A minibinder on the loops of human galectin-16

The surface of human galectin-16 considered here consists mostly of loops, with a little helix at one edge. It mixes acidic side chains with aromatic and aliphatic ones and includes an arginine. The binder is a small protein of 69 residues.

Target sequence: MSFLTVPYKLPVSLSVGSCVIIKGTLIDSSINEPQLQVDFYTEMNEDSEIAFHLRVHLGRRVVMNSREFGIWMLEENLHYVPFEDGKPFDLRIYVCHNEYEVKVNGEYIYAFVHRIPPSYVKMIQVWRDVSLDSVLVNNGRR

Starting binder sequence: GKKDIHAVALPVETEDDGTRNYLLILFVTDKDGNVEYVDVPFSAPADDSIFDANEYRRPALKEARAKIN

All structures and changes in binding described here are predictions, not measurements. The starting design, for which no reliable placement on the target is found, is the first running best. Each mutant is made by replacing residues in the running best and is compared with it.

The arginine 65 to threonine mutant looks, in prediction, like just as poor a binder as the running best. Position 65 lies in the binder's helix. Neither design settles convincingly on the target, so there are no contacts to compare, and arginine stays.

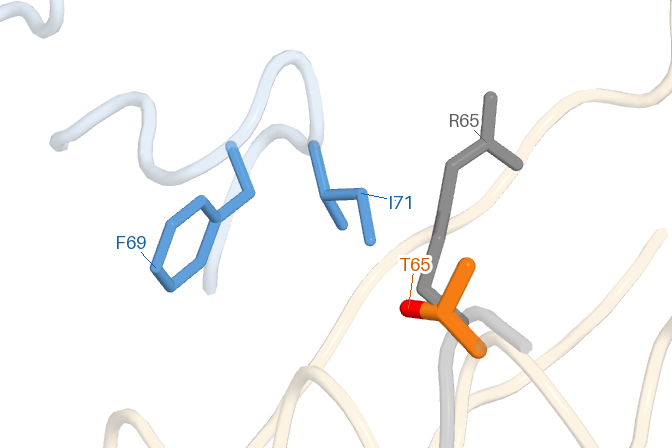
Arginine 65 to threonine with target Phe69 and Ile71, showing the old side chain in gray, the new one in orange and target residues in blue. Only one of the repeated predictions is pictured each time, with dashes for its possible hydrogen bonds; the discussion ignores those that don't recur across predictions.

Given phenylalanine 51 to glutamate in a loop and arginine 57 to glutamine in the helix, predicted binding stays at the same poor level. The binder's placement remains uncertain, and neither replacement is kept.

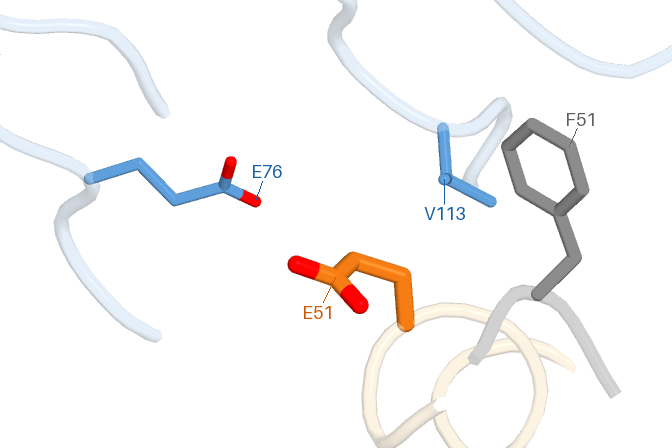
Phenylalanine 51 to glutamate with target Glu76 and Val113, the old binder laid onto the new pose.

Asparagine 54 to arginine is evaluated next, and the result is a far tighter predicted binder than the running best. The complex now has a definite arrangement, in which Arg54, on the binder's helix, forms a salt bridge with target Glu49 and lies against target Ile116 and Tyr120. Asparagine is short and neutral, whereas arginine probably has the reach to meet the acid while covering the nonpolar surface beside it. This mutant becomes the running best.

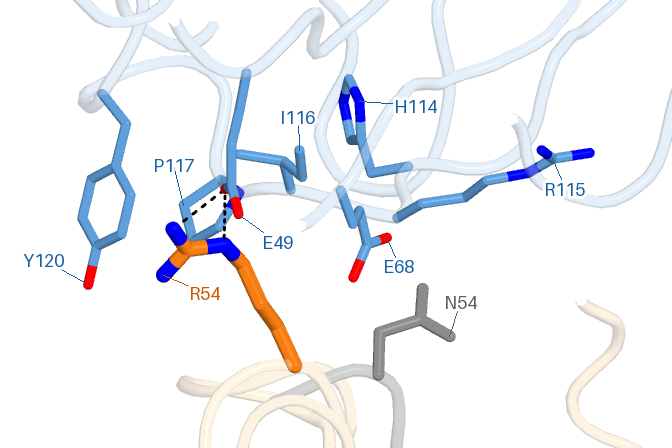
Asparagine 54 to arginine among target Glu49, Glu68, Ile116 and Tyr120.

With aspartate 4 to glutamate, alanine 9 to isoleucine and aspartate 16 to glutamate, the binder is expected to bind more tightly. None of the old residues holds a steady contact. On the binder's first strand, Glu4 now grazes target Trp72 and Ile9 grazes target Met73, while the loop residue Glu16 stays free.

More happens elsewhere. Binder Ile5 gains a backbone hydrogen bond with target Trp72, binder Leu26 meets target Ile71, and binder Arg58 pairs with target Glu68, although binder Val8 leaves target Leu74. The strand seems to sit better, but no single replacement can be credited. All three are carried forward.

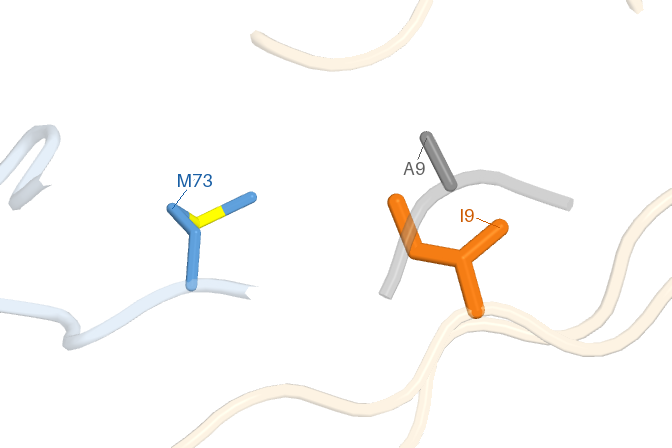
Alanine 9 to isoleucine beside target Met73.

The phenylalanine 51 to asparagine mutant is modelled as neither a better nor a worse binder than the running best. The old ring rests on the target from His114 to Pro117, whereas asparagine only brushes target Pro117 and Tyr120. Binder Arg65 also loses target Phe69. In apparent compensation, binder Ile50 takes up target Arg115 and Ile116, and binder Glu4 settles on target Trp72. The ring seems dispensable, but the running best is unchanged.

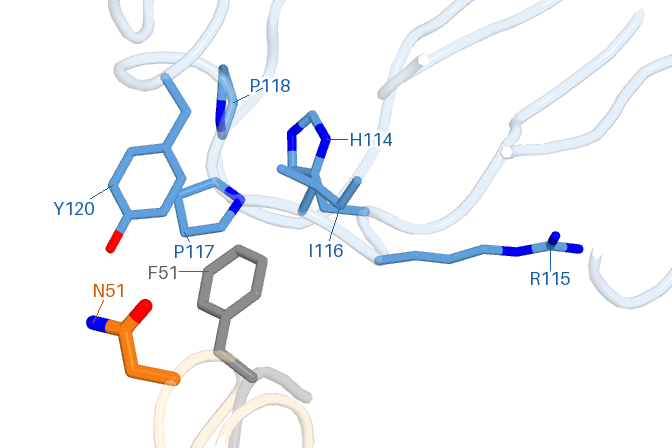
Phenylalanine 51 to asparagine with target His114 through Pro118 and Tyr120.

Given lysine 62 to leucine and arginine 65 to isoleucine, both in the helix, predicted binding drops steeply. Leucine lies against target Phe69, which lysine only skims, while isoleucine keeps the arginine's contact with target Ile71 but loses Phe69. The strand pairing also shifts: the backbone bond from binder Ile5 to target Trp72 disappears, one forms from binder Ala7 to target Leu74, and binder Leu26 leaves target Ile71. This shift, or the removal of two positive charges near an acidic surface, may explain the loss. Both replacements are discarded.

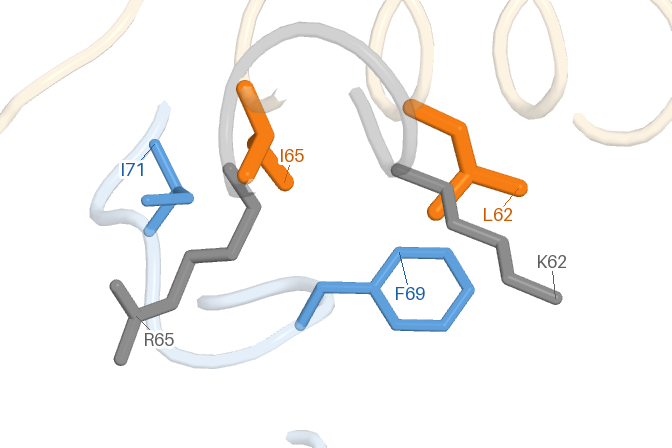
Lysine 62 to leucine and arginine 65 to isoleucine with target Phe69 and Ile71.

Alanine 7 to leucine and arginine 57 to methionine are evaluated together, and the result is a far looser predicted binder than the running best. Beforehand, binder Ala7 bonds backbone to backbone with target Trp72 and touches target Met73, while binder Arg57 forms a salt bridge with target Glu68 and a hydrogen bond to the backbone of target Arg115. Afterwards, no dependable placement remains. Leucine may crowd the strand, and methionine cannot supply the arginine's polar bonds, but these effects cannot be separated. Neither replacement is kept.

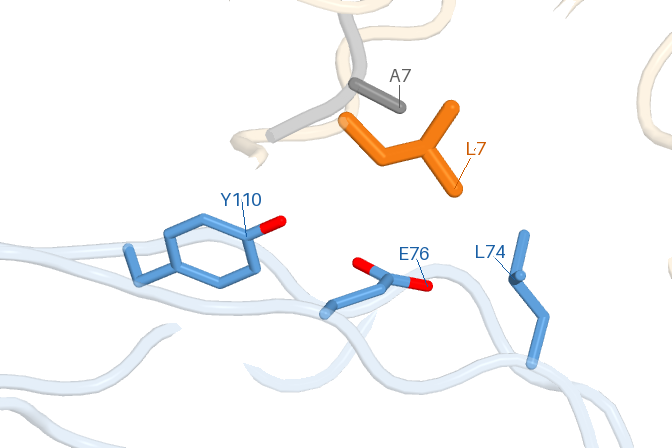
Alanine 7 to leucine with target Leu74, Glu76 and Tyr110, the old binder laid onto the new pose.

With histidine 6 to arginine and arginine 54 to tyrosine, the binder is expected to bind much less tightly. On the first strand, histidine lies against target Trp72, whereas the new arginine pairs with target Glu75. Tyrosine gives up salt bridges with target Glu49 and Glu68, but hydrogen bonds to Glu49 and covers target Ile116, Pro117 and Tyr120. Again the backbone bond from binder Ile5 to target Trp72 gives way to one from binder Ala7 to target Leu74, which suggests that this alignment is unfavorable. The pair alone does not reveal which replacement is responsible, and both are dropped.

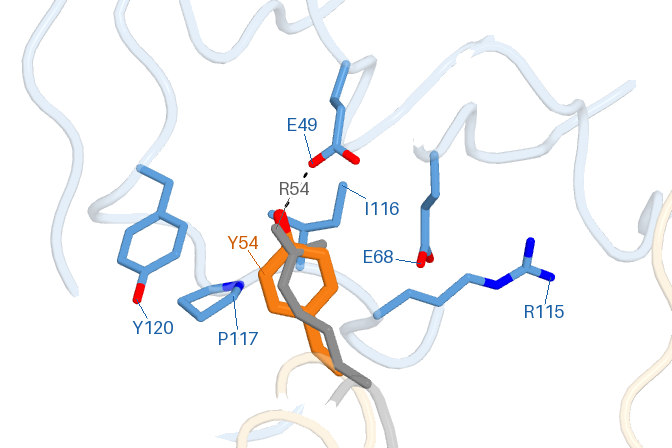
Arginine 54 to tyrosine with target Glu49, Glu68, Ile116, Pro117 and Tyr120.

The mutant combining phenylalanine 51 to threonine with arginine 54 to methionine looks, in prediction, like a far worse binder than the running best. Neither new residue keeps a steady contact, so the ring's packing on target His114 through Pro117 vanishes along with the arginine's salt bridges to target Glu49 and Glu68. Since asparagine is tolerated at binder position 51, suspicion falls more on methionine, which lacks a polar tip for the acids, though it is not tested alone. The running best stands.

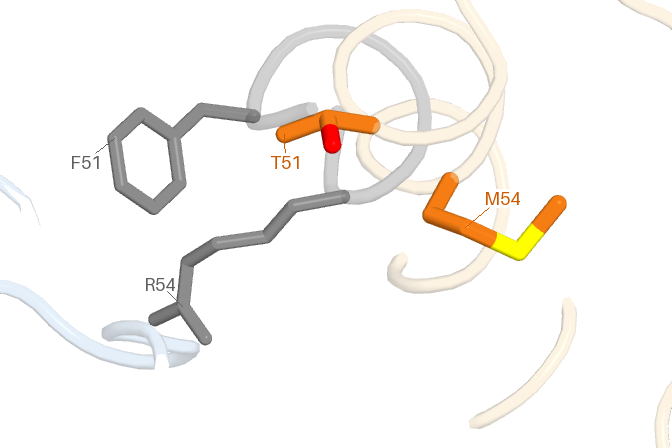
Phenylalanine 51 to threonine and arginine 54 to methionine, the old binder laid onto the new pose, with no target residue near enough to draw.

Given phenylalanine 51 to tyrosine and aspartate 52 to valine, predicted binding rises. The tyrosine rests on target Arg115, a narrower footprint than phenylalanine's, and loop position 52 has no steady contact before or after. Binder Ile50 gains target Leu74, while binder Arg65 loses target Phe69. The new hydroxyl offers hydrogen bonding, and removing an aspartate may ease repulsion from the target's acids, so either could contribute. Both enter the running best.

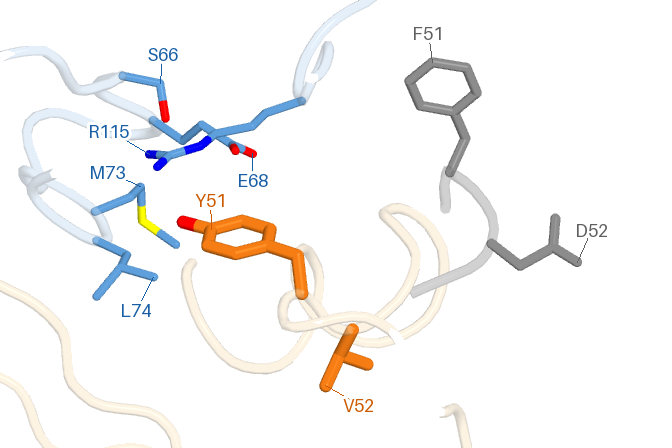
Phenylalanine 51 to tyrosine and aspartate 52 to valine with target Ser66, Glu68, Met73, Leu74 and Arg115, the old binder laid onto the new pose.

Glutamate 13 to glycine is evaluated alone, and the mutant is computed to bind about as tightly as the running best. Neither residue at this first-strand position engages the target, which fits the outcome. Binder Arg54 gains target Tyr120 while binder Ile50 loses target Leu74. Glutamate stays.

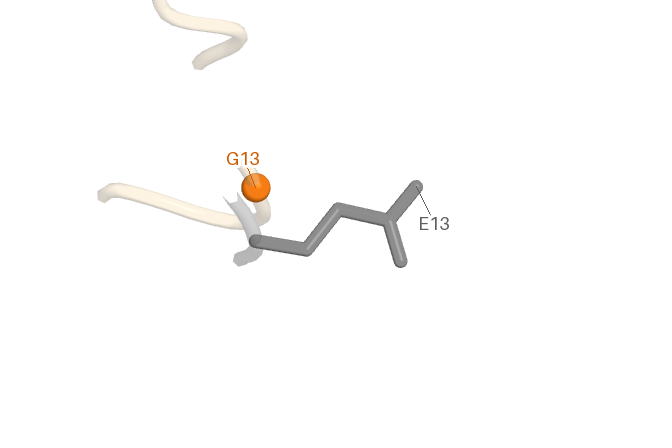
Glutamate 13 to glycine, with no target residue near enough to draw.

With phenylalanine 27 to lysine, the binder is expected to bind more tightly. This position on the second strand has no lasting target contact in either form, although binder Arg65 regains target Phe69. The contacts offer no direct explanation; added positive charge or a small adjustment of the fold might be involved. The lysine is carried forward.

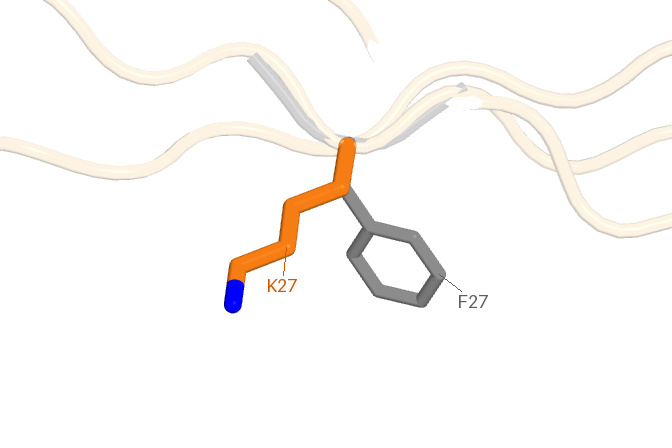
Phenylalanine 27 to lysine, with no target residue near enough to draw.

The arginine 54 to tyrosine mutant, now without a companion replacement, is modelled as neither a better nor a worse binder than the running best. Arginine here pairs with target Glu68 and touches target Pro117. Tyrosine instead hydrogen bonds to target Glu49 and spreads over target Glu68, Ile116, Pro117 and Tyr120. Binder Tyr51 loses target Met73, Leu74 and Arg115 as binder Ile50 gains target His114 through Ile116.

A long side chain with a polar tip thus seems sufficient at position 54, even without charge. That points to histidine 6 to arginine as the likelier cause of the earlier loss, although the surrounding sequence has since changed. Arginine is retained.

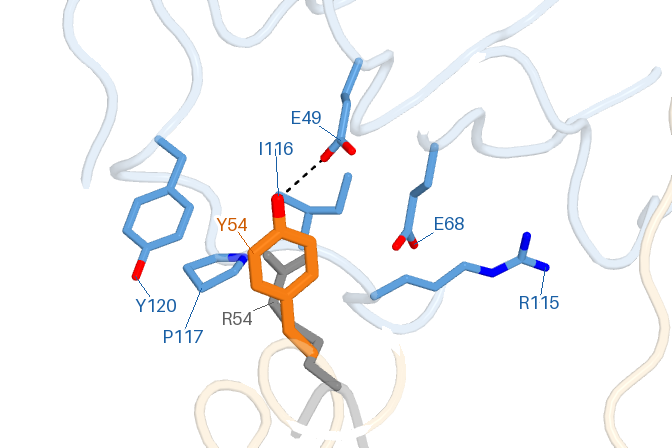
Arginine 54 to tyrosine beside target Glu49, Glu68, Arg115, Ile116, Pro117 and Tyr120.

Given alanine 7 to phenylalanine, arginine 54 to leucine and arginine 58 to valine, predicted binding falls sharply. In the running best, binder Ala7 bonds to the backbone of target Trp72, both arginines pair with target Glu68, and binder Arg58 also reaches target Glu49 and Phe69. The mutant cannot be placed with any certainty. Added bulk on the strand and lost salt bridges are both plausible causes, and none of the replacements is kept.

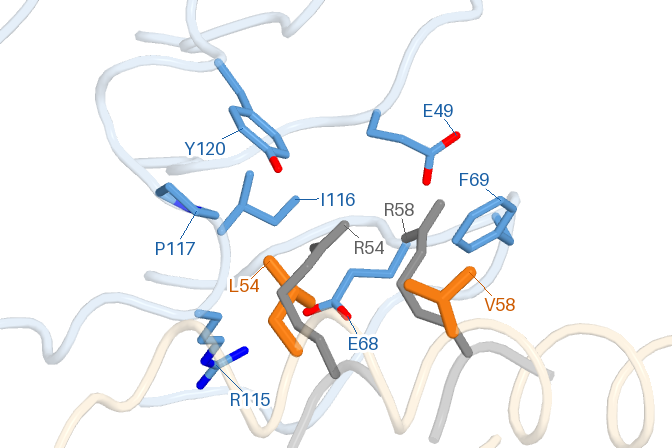
Arginine 54 to leucine and arginine 58 to valine with target Glu49, Glu68, Phe69 and Pro117.

The best design overall is therefore the one reached with phenylalanine 27 to lysine, which also carries Glu4, Ile9, Glu16, Tyr51, Val52 and Arg54. It is predicted to bind far better than the start, and its interface is modelled with confidence.

Final binder sequence: GKKEIHAVILPVETEEDGTRNYLLILKVTDKDGNVEYVDVPFSAPADDSIYVAREYRRPALKEARAKIN

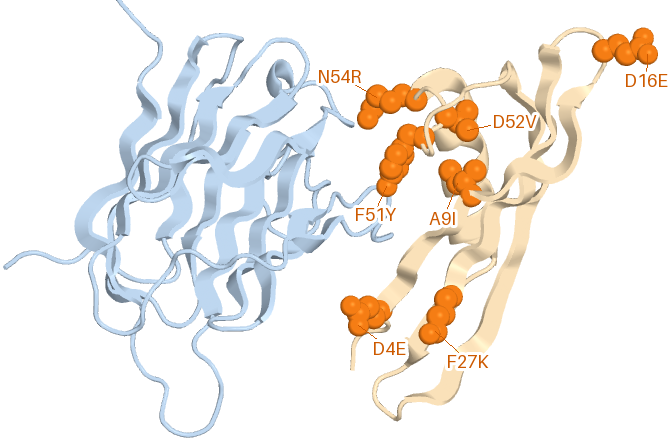
The final complex, with the target in pale blue, the binder in pale orange and the side chains that differ from the start as orange spheres.

For this target, the predictions favor a helix that presents arginines at binder positions 54, 57 and 58 to target Glu68, with Arg58 also reaching target Glu49. The evidence is clearest at position 54, where length and a polar tip seem to matter and tyrosine can substitute. Binder Leu26, Leu61, Lys62 and Arg65 cover the patch around target Phe69 and Ile71, the last two supplying long, charged side chains.

They also favor a strand whose Ile5 and Ala7 bond to the backbone of target Trp72, with binder His6 against that residue and position 7 kept small. In the binder's loop, Ile50 and Tyr51 meet target Leu74, and the tyrosine hydrogen bonds to its backbone and to target Arg115, though position 51 allows some variety. The changes to avoid, all judged from combined replacements, are bulk at position 7, anything that shifts the strand pairing, and purely nonpolar substitutes for the helix's basic residues.